Antibody substitutions against nucleoid-associated protein H0W78_06995

How does an antibody grip a surface with so little side chain to hold? This site on H0W78_06995, from a Planctomycetota bacterium, offers a glycine loop, an alanine-rich helix and a few hydrophobic, polar and charged groups. Small residues leave backbone accessible but give little to bury. All structures and binding outcomes here come from calculation, not measurement.

Target: MDLDSLMRGLGPIQDTMKKAESERAAAQFDGKAGGGAVVIHLKGDLTVSKVTIAPAAAQAATGDPSMLEDLVMVAINDALKQHTARFGASPDEQIQKLMGGSDLASLMGPLMRGLGR

Starting antibody Fv: VH: EVQLQESGPSLVKPSQTLSLTCSVTGDSFSVALLSWIRKFPGNKLEYMGYIRRRGSTSYHPSLKSRISITRDTSKNQYYLQLNSVTTEDTATYYCASDFVIVWGAGTTVTVSS VL: DIVLTQSPATLSVTPGDSVSLSCRASQSISDYLHWYQQKSHESPRLLIKYADESASGIPSRFSGSGSGTDFTLSINSVETEDFGMYFCQQNYDPMLTFGGGTKLEIK

Here is the predicted structure of the unmutated complex.
Amino acid sequence: MDLDSLMRGLGPIQDTMKKAESERAAAQFDGKAGGGAVVIHLKGDLTVSKVTIAPAAAQAATGDPSMLEDLVMVAINDALKQHTARFGASPDEQIQKLMGGSDLASLMGPLMRGLGR
Amino acid sequence: EVQLQESGPSLVKPSQTLSLTCSVTGDSFSVALLSWIRKFPGNKLEYMGYIRRRGSTSYHPSLKSRISITRDTSKNQYYLQLNSVTTEDTATYYCASDFVIVWGAGTTVTVSS
Amino acid sequence: DIVLTQSPATLSVTPGDSVSLSCRASQSISDYLHWYQQKSHESPRLLIKYADESASGIPSRFSGSGSGTDFTLSINSVETEDFGMYFCQQNYDPMLTFGGGTKLEIK
């Protein structure tokens, strides 16, 4: 095994993985309930950047907060569903979605040839 | 995705109670509230009221004395009762979900002797 | 109640014409205004949500604009399948209200 060939092959993979991780962290999802009456703005790193509640939803919850609680729950789950569809649920699915990105997949062939397949 | 389908009588006599059922199929967990809306023969739409997932209701003030909206969570069904109907209650009735409305198929009810 | 006033009540046009439908609210409702199309014997169909966002599957000839009290639905190059009723709906207040509708009909 040629060490110089291996080291040259790893550089592009590291750059591609840094780019993919940066794109994941910058991704944004809007989980919605009630046709947008509650919106949870979720980022790819699973932090919530903003919560938006329509005046109708706030007023309808007067004296009965369960309606708003239900809308928030639905909106959060909708945001998480979109995140899962984009990035996968399990570690294996997450790696497969990352590998399905054209940049990373296009680099694996040369690396595997460098390792003697 | 959610589908809403109304069912009930197409003819009701004056002074009787109009009773309609809304059957919900598909992703019923996405329904935070269910509403009843009616369209009169002149194409005027009226929002009648809604029921929340936990059963509390809010009704249009003009209907408060005559309307009841209920649900059966085990059947994924919602019910409209409108008491003491007159010919002015002749309309197409829709069940609907959410505040950006997802409409049911609609059922036409005629109130006539 | 928040009153939505639609104008005109009827638009008579030839296919290929471009038209604008108006909805005016009795108070500011921000962008909590939605547009529906209803053809004979059908359920209403969502066209535009939140004043200017196209609903899924809606042809690009439909667009919406406005905020506050004045809202417009635009149809560029009306097609024969576009004739029917159009109405606006607000969800600023949880007791939803509807405009009186605009009938789009063939001239």
């Amino acid at each position: 095994m040629d060490l110089d060939s291996l080291m040259r092959g790893l550089g592009p993979i590291q750059d591609t993985m840094k780019k993919a991780e940066s794109e994941r962290a910058a991704a944004q999802f809007d989980g919605k309930a009630g046709g947008g009456a509650v919106v949870i703005h979720l980022k790819g790193d699973l932090t919530v950047s903003k919560v938006t509640i329509a005046p109708a939803a706030a007023q309808a919850a007067t004296g009965d907060p369960s309606m708003l609680e239900d809308l928030v729950m639905v909106a959060i789950n909708d945001a998480l569903k979109q995140h899962t569809a984009r990035f996968g649920a399990s570690p294996d699915e997450q790696i497969q979605k990352l590998m399905g990105g054209s940049d990373l997949a296009s680099l694996m062939g040369p690396l595997m040839r460098g390792l003697g397949r | 995705e959610v589908q809403l389908q109304e069912s009930g009588p197409s003819l009701v006599k004056p002074s009787q109670t109009l009773s309609l059922t809304c059957s919900v199929t598909g992703d019923s967990f996405s329904v935070a509230l269910l509403s009843w809306i009616r369209k009169f023969p002149g194409n005027k739409l009226e929002y009648m009221g809604y029921i929340r997932r936990r059963g509390s209701t809010s009704y249009h003030p003009s209907l408060k004395s005559r309307i009841s909206i209920t649900r059966d969570t085990s059947k994924n069904q919602y019910y409209l009762q409108l008491n003491s109907v007159t010919t002015e209650d002749t309309a197409t009735y829709y069940c609907a979900s959410d505040f950006v409305i997802v409409w049911g198929a609609g059922t036409t009810v005629t109130v006539s002797s | 109640d928040i009153v939505l006033t639609q104008s005109p009540a009827t638009l008579s046009v030839t296919p290929g014409d471009s038209v604008s439908l108006s909805c005016r609210a009795s108070q500011s409702i921000s962008d909590y205004l939605h547009w529906y199309q209803q053809k004979s014997h059908e359920s209403p169909r969502l066209l535009i949500k939140y004043a200017d966002e196209s609903a899924s599957g809606i042809p690009s000839r439909f667009s919406g604009s406005g905020s506050g009290t004045d809202f417009t639905l635009s149809i560029n190059s009306v097609e024969t399948e576009d004739f029917g009723m159009y109405f606006c709906q607000q969800n600023y207040d949880p007791m939803l209200t509807f405009g009186g509708g605009t009938k789009l009909e063939i001239k």

Numbering is sequential along each chain. Antibody residues are marked VH or VL; all others are the target's. Each candidate is built from and compared with the reference, the best design so far.

Candidate 1. What follows from changing VH serine 58 to alanine and VL asparagine 91 to proline? The serine has no steady target contact, and the asparagine grazes Ala56.

Prediction: The calculation strongly disfavors the pair and finds no reliable binding arrangement. So little direct contact cannot explain this; proline may distort CDR-L3, though neither substitution is tested alone.

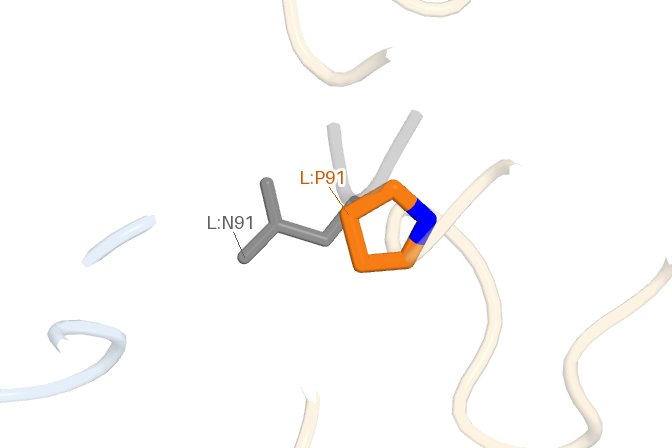
VL asparagine 91 to proline, with no target residue near enough to draw; close-ups show old side chains gray, new ones orange and target residues blue. The close-ups each come from a single predicted structure, whose polar contacts are dashed; some don't hold up in repeat predictions, and the text doesn't count them.

Candidate 2. What about VH arginine 54 to isoleucine, VH phenylalanine 99 to leucine, VL tyrosine 32 to valine and VL tyrosine 92 to phenylalanine? The original residues lie against Ser66, Ala57 and Met67, Ala54 and Pro55, and Pro55, respectively. VL Tyr92 also forms a backbone hydrogen bond with Ala56.

Prediction: A much weaker binder is expected, with no dependable placement on the target. Removing two rings may leave the shallow helix surface poorly covered, but the four effects cannot be separated.

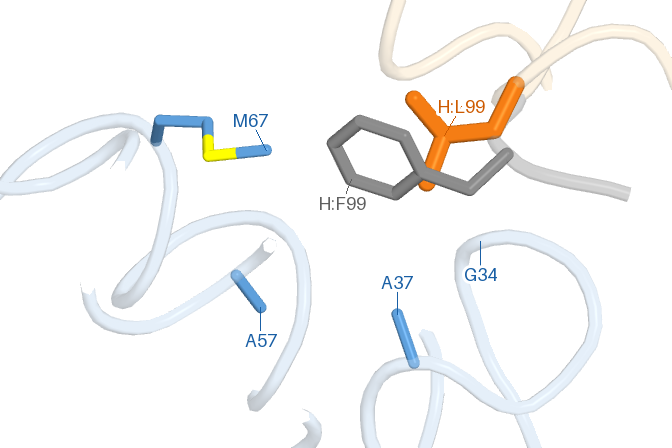
VH phenylalanine 99 to leucine, overlaid on the earlier design's pose, with Gly34, Ala37, Ala57 and Met67.

Candidate 3. VH Ser56 hydrogen-bonds to Asp64. What does serine 56 to threonine do?

Prediction: Predicted affinity is essentially unchanged, and the reference stays. Threonine keeps the hydroxyl and the bond, so its extra methyl seems tolerated. Nearby, VH Arg54 gains a salt bridge to Asp64 while VH Arg52 loses its packing on Met67.

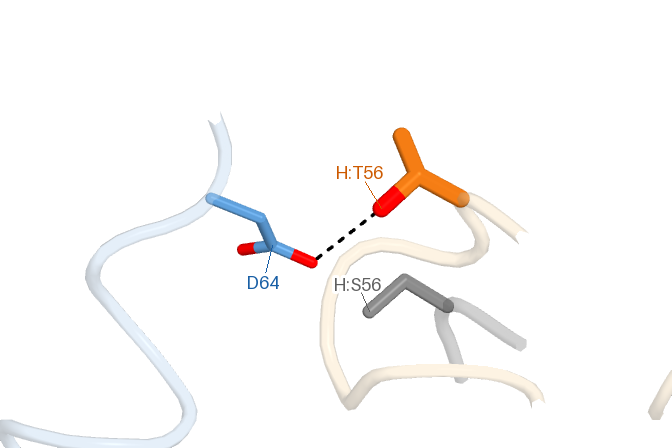
VH serine 56 to threonine beside Asp64.

Candidate 4. How does the complex respond to VH arginine 54 to lysine, VH phenylalanine 99 to leucine, VL tyrosine 32 to histidine and VL tyrosine 50 to phenylalanine? The first three positions contact Ser66 and the residues around Pro55 and Met67, as before. VL Tyr50 hydrogen-bonds to the backbone of Gly35 and Gly36.

Prediction: These substitutions are predicted to destabilize the complex greatly, leaving its geometry uncertain. Each looks conservative, yet together they may remove too much contact surface and hydrogen bonding.

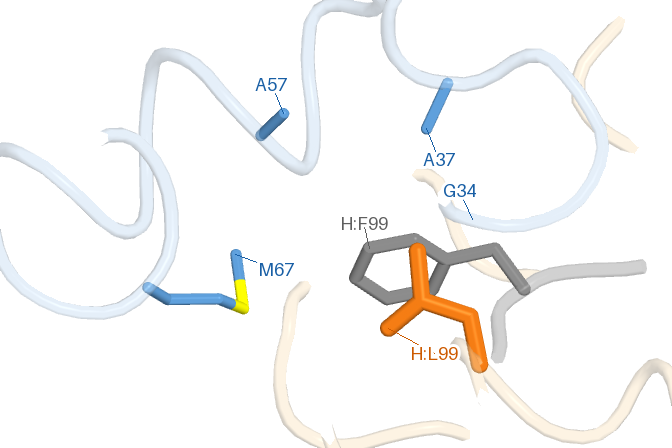
VH phenylalanine 99 to leucine near Gly34, Ala37, Ala57 and Met67.

Candidate 5. VL Asp93 only brushes Ala56 and Gln59. Does aspartate 93 to serine matter?

Prediction: Predicted affinity increases, and this becomes the reference. Serine touches the same residues just as lightly, but VH Phe29 now packs against Met73, VH Tyr50 against Ala60 and VH Phe99 against Gly34. Perhaps removing a charge that is costly to desolvate lets the antibody settle closer.

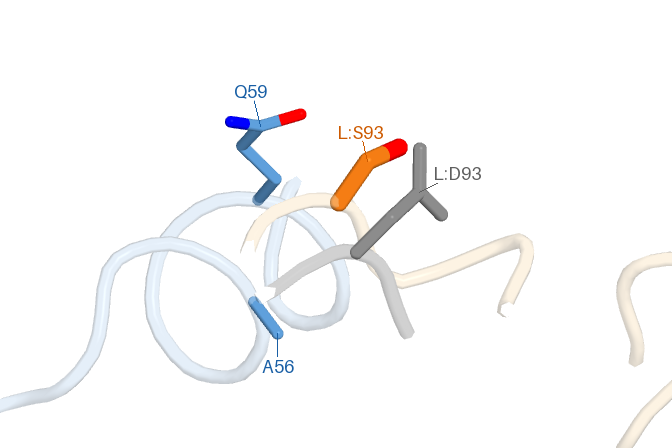
VL aspartate 93 to serine beside Ala56 and Gln59.

Candidate 6. What comes of VH arginine 52 to lysine with VL asparagine 91 to alanine? The arginine hydrogen-bonds to the Ala60 backbone and rests against Asp64 and Met67; the asparagine skims Ala56.

Prediction: The calculation favors the pair, and both are carried forward. Lysine keeps arginine's contacts and adds a salt bridge to Asp64, while alanine still skims Ala56. VH Arg54 gains a hydrogen bond to Ser66. Better charge pairing is plausible, although the alanine may also contribute.

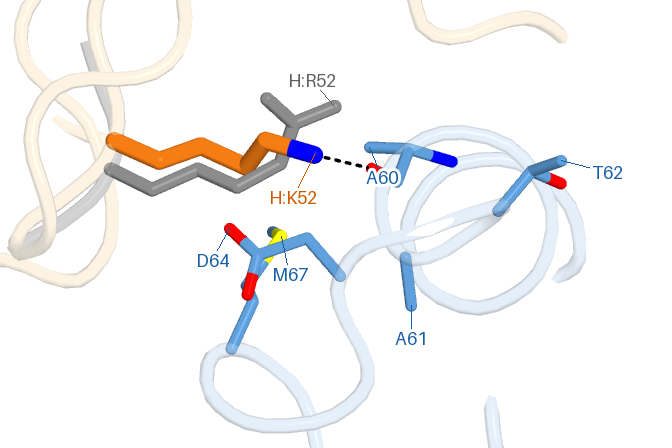
VH arginine 52 to lysine with Ala60, Asp64 and Met67.

Candidate 7. VH Leu33 lightly touches Met67, and VH Phe99 now covers Ala37, Ala56 and Ala57. What happens with leucine 33 to asparagine and phenylalanine 99 to isoleucine?

Prediction: Predicted affinity decreases sharply, and no convincing complex emerges. A branched chain may not span three alanines as a flat ring does. This fits both candidates with VH Leu99, though each carries other substitutions.

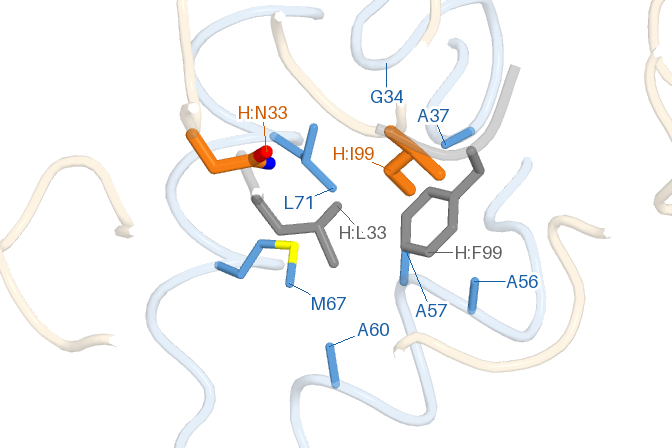
VH leucine 33 to asparagine and phenylalanine 99 to isoleucine near Ala37, Ala56, Ala57 and Met67.

Candidate 8. Where do VL tyrosine 32 to proline and VL alanine 91 to asparagine lead? The tyrosine lies over Ala54 and Pro55; the alanine just reaches Ala56.

Prediction: The pair is heavily disfavored by the calculation, which cannot place the antibody with confidence. Earlier references accommodate VL Asn91, so suspicion falls on proline, which removes the aromatic face and constrains CDR-L1.

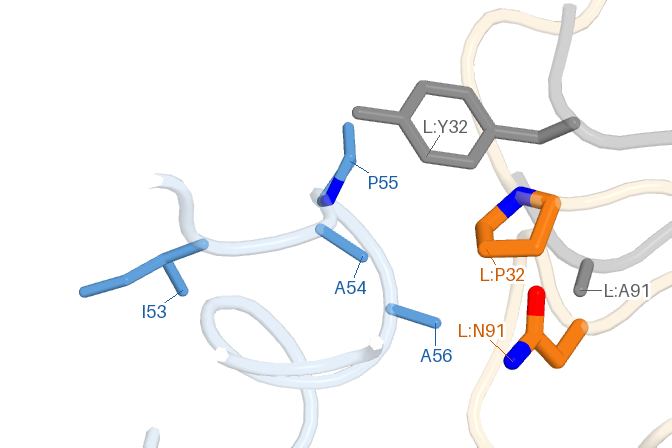
VL tyrosine 32 to proline and alanine 91 to asparagine near Ala54, Pro55 and Ala56.

Candidate 9. With the same starting contacts, what about VL tyrosine 32 to histidine and VL alanine 91 to arginine?

Prediction: This is expected to be a far weaker binder. Histidine still covers Ala54 and Pro55, arginine grazes Gly35 and Ala56, and VH Lys52 loses its packing on Asp64. These modest shifts hardly explain the loss; a smaller ring or an unpaired charge could contribute.

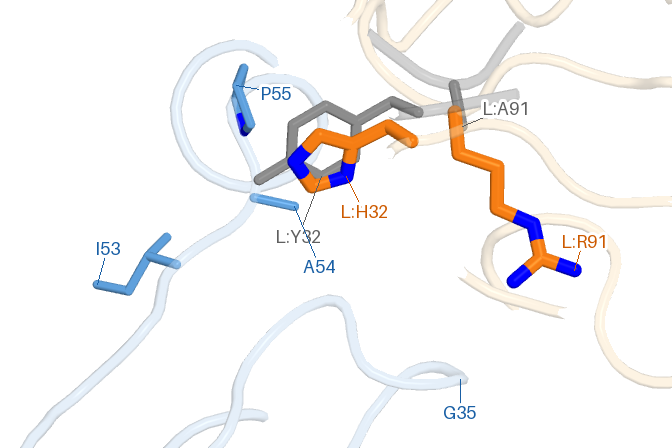
VL tyrosine 32 to histidine and alanine 91 to arginine with Gly35, Ala54 and Pro55.

Candidate 10. VH Val100 has no steady contact, while VL Pro94 sits against Ala56, Gln59 and Ala60. How do valine 100 to isoleucine and proline 94 to lysine fare?

Prediction: Predicted affinity decreases. Isoleucine brushes Gly35, and lysine gains a backbone hydrogen bond with Gln59 but gives up Ala56. VL Tyr50 loses its Gly35 bond and Gly36 packing. Despite new polar contacts elsewhere, the fit around the small residues appears to suffer.

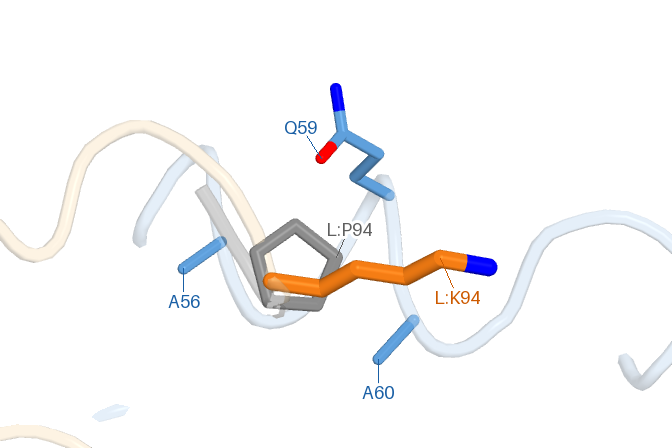
VL proline 94 to lysine beside Ala56, Gln59 and Ala60.

Candidate 11. What results from VH tyrosine 50 to glycine, VH lysine 52 to asparagine, VL tyrosine 92 to methionine and VL serine 93 to asparagine? The lysine engages Ala60, Asp64 and Met67, and VL Tyr92 holds Pro55 and Ala56. VH Tyr50 grazes Ala60, and the serine grazes Ala56 and Gln59.

Prediction: The set is predicted to destabilize the complex severely. Both VL positions keep their contacts, but VH Gly50 has no steady partner. VH Asn52 bonds to Ser66 and retains Met67, losing the Ala60 bond and Asp64 salt bridge. That makes VH the likelier source of the loss.

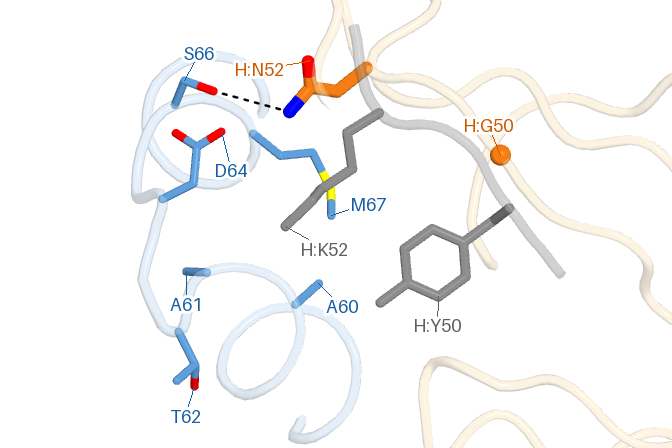
VH tyrosine 50 to glycine and lysine 52 to asparagine near Ala60, Asp64, Ser66 and Met67.

Candidate 12. What of VH phenylalanine 29 to tyrosine, VH tyrosine 50 to arginine, VL tyrosine 50 to asparagine and VL serine 93 to arginine? VL Tyr50 bonds to Gly35 and Gly36. The others make glancing contacts: the phenylalanine with Val74, VH Tyr50 with Ala60, and the serine with Ala56 and Gln59.

Prediction: The calculation disfavors this candidate. The first three new residues lack steady target contacts, and VL Arg93 stays peripheral. Thinner coverage may be responsible, with no single substitution clearly at fault.

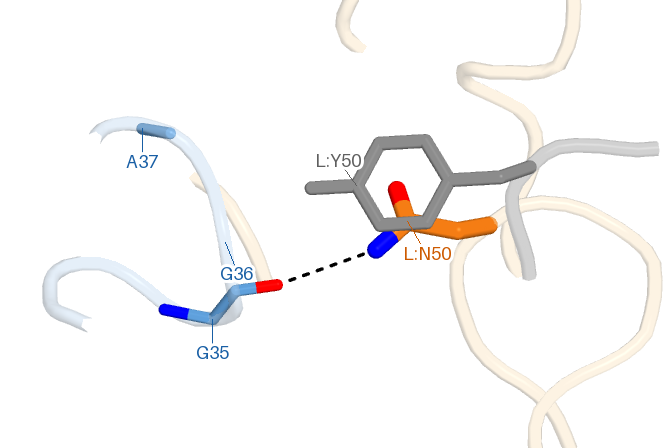
VL tyrosine 50 to asparagine near Gly35, Gly36 and Ala37.

Candidate 13. What does VL tyrosine 50 to arginine do alone, given that the tyrosine packs against Gly36 and bonds to the glycine loop's backbone?

Prediction: Predicted affinity holds about level, so the reference is retained. Arginine gives up those interactions and merely brushes Thr52. The contacts do not show what compensates, but the tyrosine's hydrogen bonds appear dispensable here.

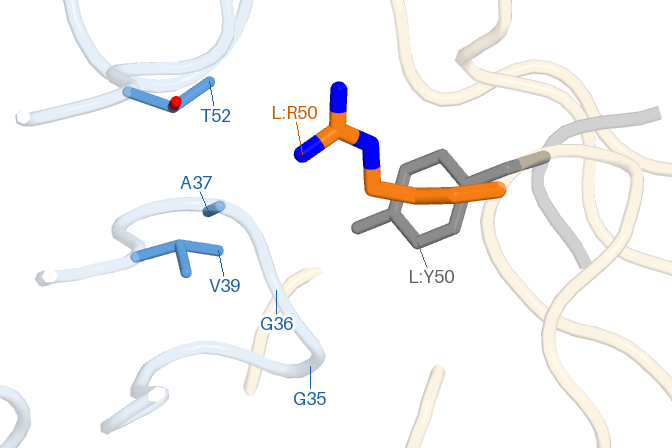
VL tyrosine 50 to arginine with Gly35, Gly36 and Thr52.

Candidate 14. VH Ile101 makes no steady contact, and VL Pro94 touches Ala56, Gln59 and Ala60. What follows from isoleucine 101 to leucine and proline 94 to isoleucine?

Prediction: A stronger binder is expected, and it becomes the reference. Leucine reaches Gly35, and VH Phe99 picks up Leu71. VL Ile94 keeps all three contacts and adds a backbone hydrogen bond with Gln59. Lysine makes that bond too, so retaining nonpolar contact with Ala56 may matter more, though the two substitutions share the credit.

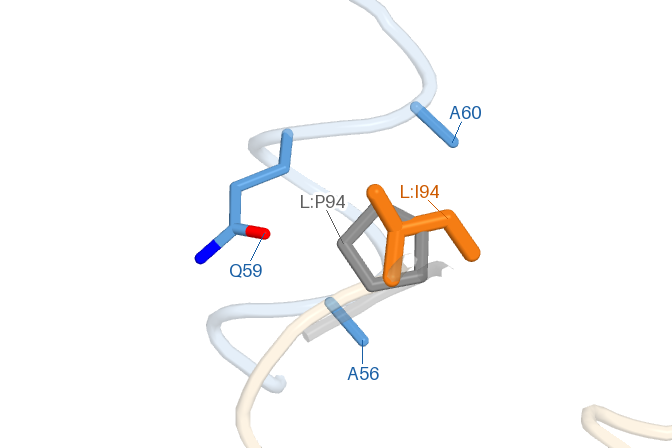
VL proline 94 to isoleucine beside Ala56, Gln59 and Ala60.

Candidate 15. VL Tyr50 now bonds to the backbone of Gly35, Gly36 and Ala37. What is the effect of tyrosine 50 to glutamate?

Prediction: Predicted affinity decreases steeply. Glutamate forms a salt bridge with Lys32 but abandons the loop. Since arginine also loses the loop bonds without penalty, their loss alone seems insufficient. A negative charge near backbone carbonyls may cost more than the salt bridge returns.

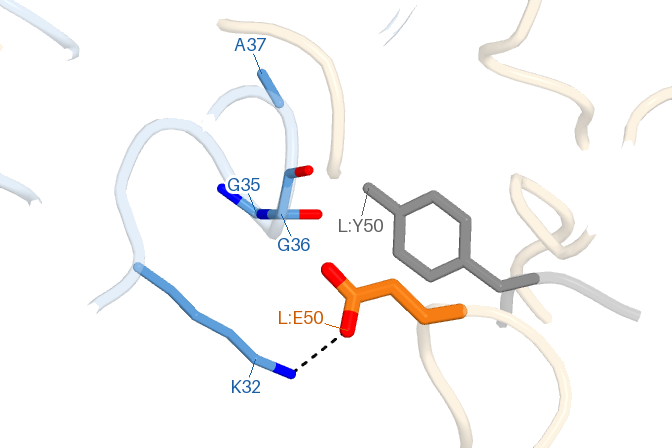
VL tyrosine 50 to glutamate with Lys32, Gly35, Gly36 and Ala37.

Candidate 16. How do VH leucine 34 to tryptophan, VH aspartate 98 to glycine, VH valine 100 to leucine and VL leucine 96 to phenylalanine combine? Only the aspartate has steady target contacts, with Gly34 and Gly35.

Prediction: Together they are predicted to stabilize the complex, and all four enter the reference. VH Leu100 packs against Gly35 and VL Phe96 against Ala56; the tryptophan and glycine have no steady partner. VH Tyr50 and VH Phe99 gain Ala60, though VH Arg53 loses its Asp70 salt bridge. Trading an acid beside the glycine loop for nonpolar coverage may help, but individual contributions are unknown.

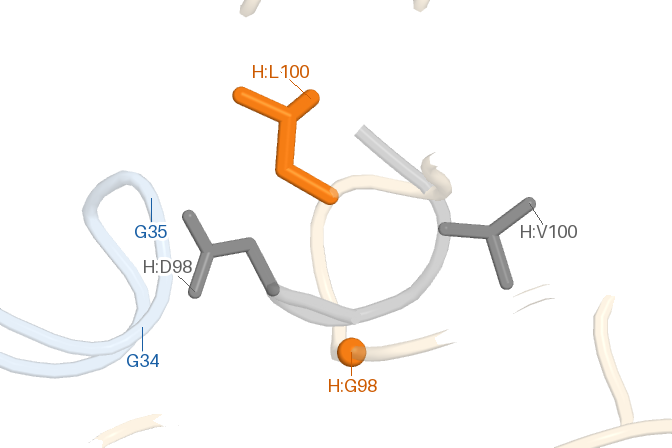
VH aspartate 98 to glycine and valine 100 to leucine beside Gly34 and Gly35.

Candidate 17. VL Tyr32 still lies over Ala54 and Pro55. What does tyrosine 32 to arginine do?

Prediction: The calculation disfavors it, and the reference stands. Arginine keeps Ala54 but loses Pro55, while VL Tyr50 slips off Gly36 and VL Ile94 off Ala60. A broad aromatic face probably suits the proline ring better, consistent with the valine, histidine and proline candidates.

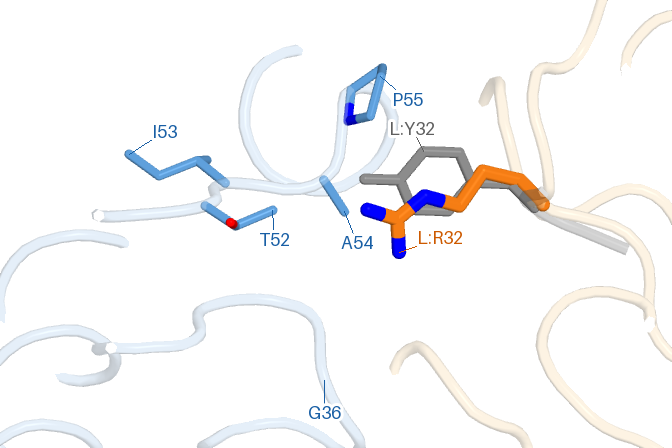
VL tyrosine 32 to arginine near Gly36, Ala54 and Pro55.

Candidate 16 is the best overall, combining its substitutions with those of candidates 5, 6 and 14. It is expected to bind much more strongly than the starting antibody, with moderate confidence in the modelled interface.

Final design: VH: EVQLQESGPSLVKPSQTLSLTCSVTGDSFSVALWSWIRKFPGNKLEYMGYIKRRGSTSYHPSLKSRISITRDTSKNQYYLQLNSVTTEDTATYYCASGFLLVWGAGTTVTVSS VL: DIVLTQSPATLSVTPGDSVSLSCRASQSISDYLHWYQQKSHESPRLLIKYADESASGIPSRFSGSGSGTDFTLSINSVETEDFGMYFCQQAYSIMFTFGGGTKLEIK

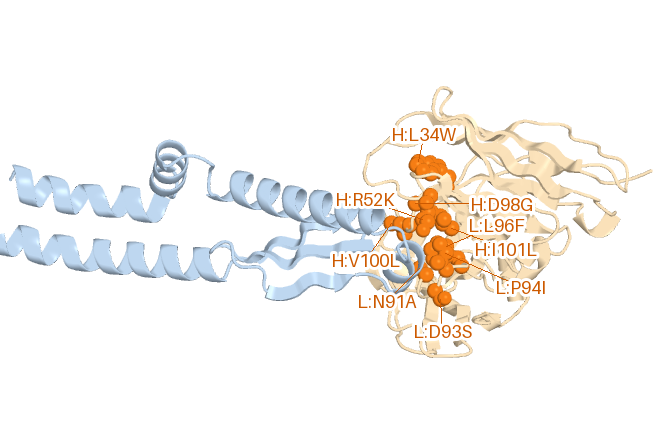
The whole final complex, with the target pale blue, the antibody pale orange and side chains that differ from the start as orange spheres.

What, then, does this target want? The predictions favor broad nonpolar coverage of its small residues. VH Phe99 spans Ala37, Ala56, Ala57, Ala60 and Met67, while VL Tyr32 and VL Tyr92 meet Pro55. Around these rings, the favored design sets VL Ile94 against Gln59 and Ala60, VL Phe96 against Ala56, VH Tyr50 against Ala60, and VH Leu100 and VL Tyr50 against the glycine loop. Its polar anchors are VH Lys52, pairing with Asp64 and the Ala60 backbone, VH Arg54 at Ser66, and a small, neutral VL Ser93 at Gln59.

The predictions weigh against acids at VL 50 and VL 93 and against replacing VL Tyr32. Less certainly, because other substitutions accompany them, they discourage aliphatic residues at VH 99, proline or arginine at VL 91, and lysine at VL 94. They favor charge where it supports the surrounding fit, and a new salt bridge alone does not ensure higher predicted affinity.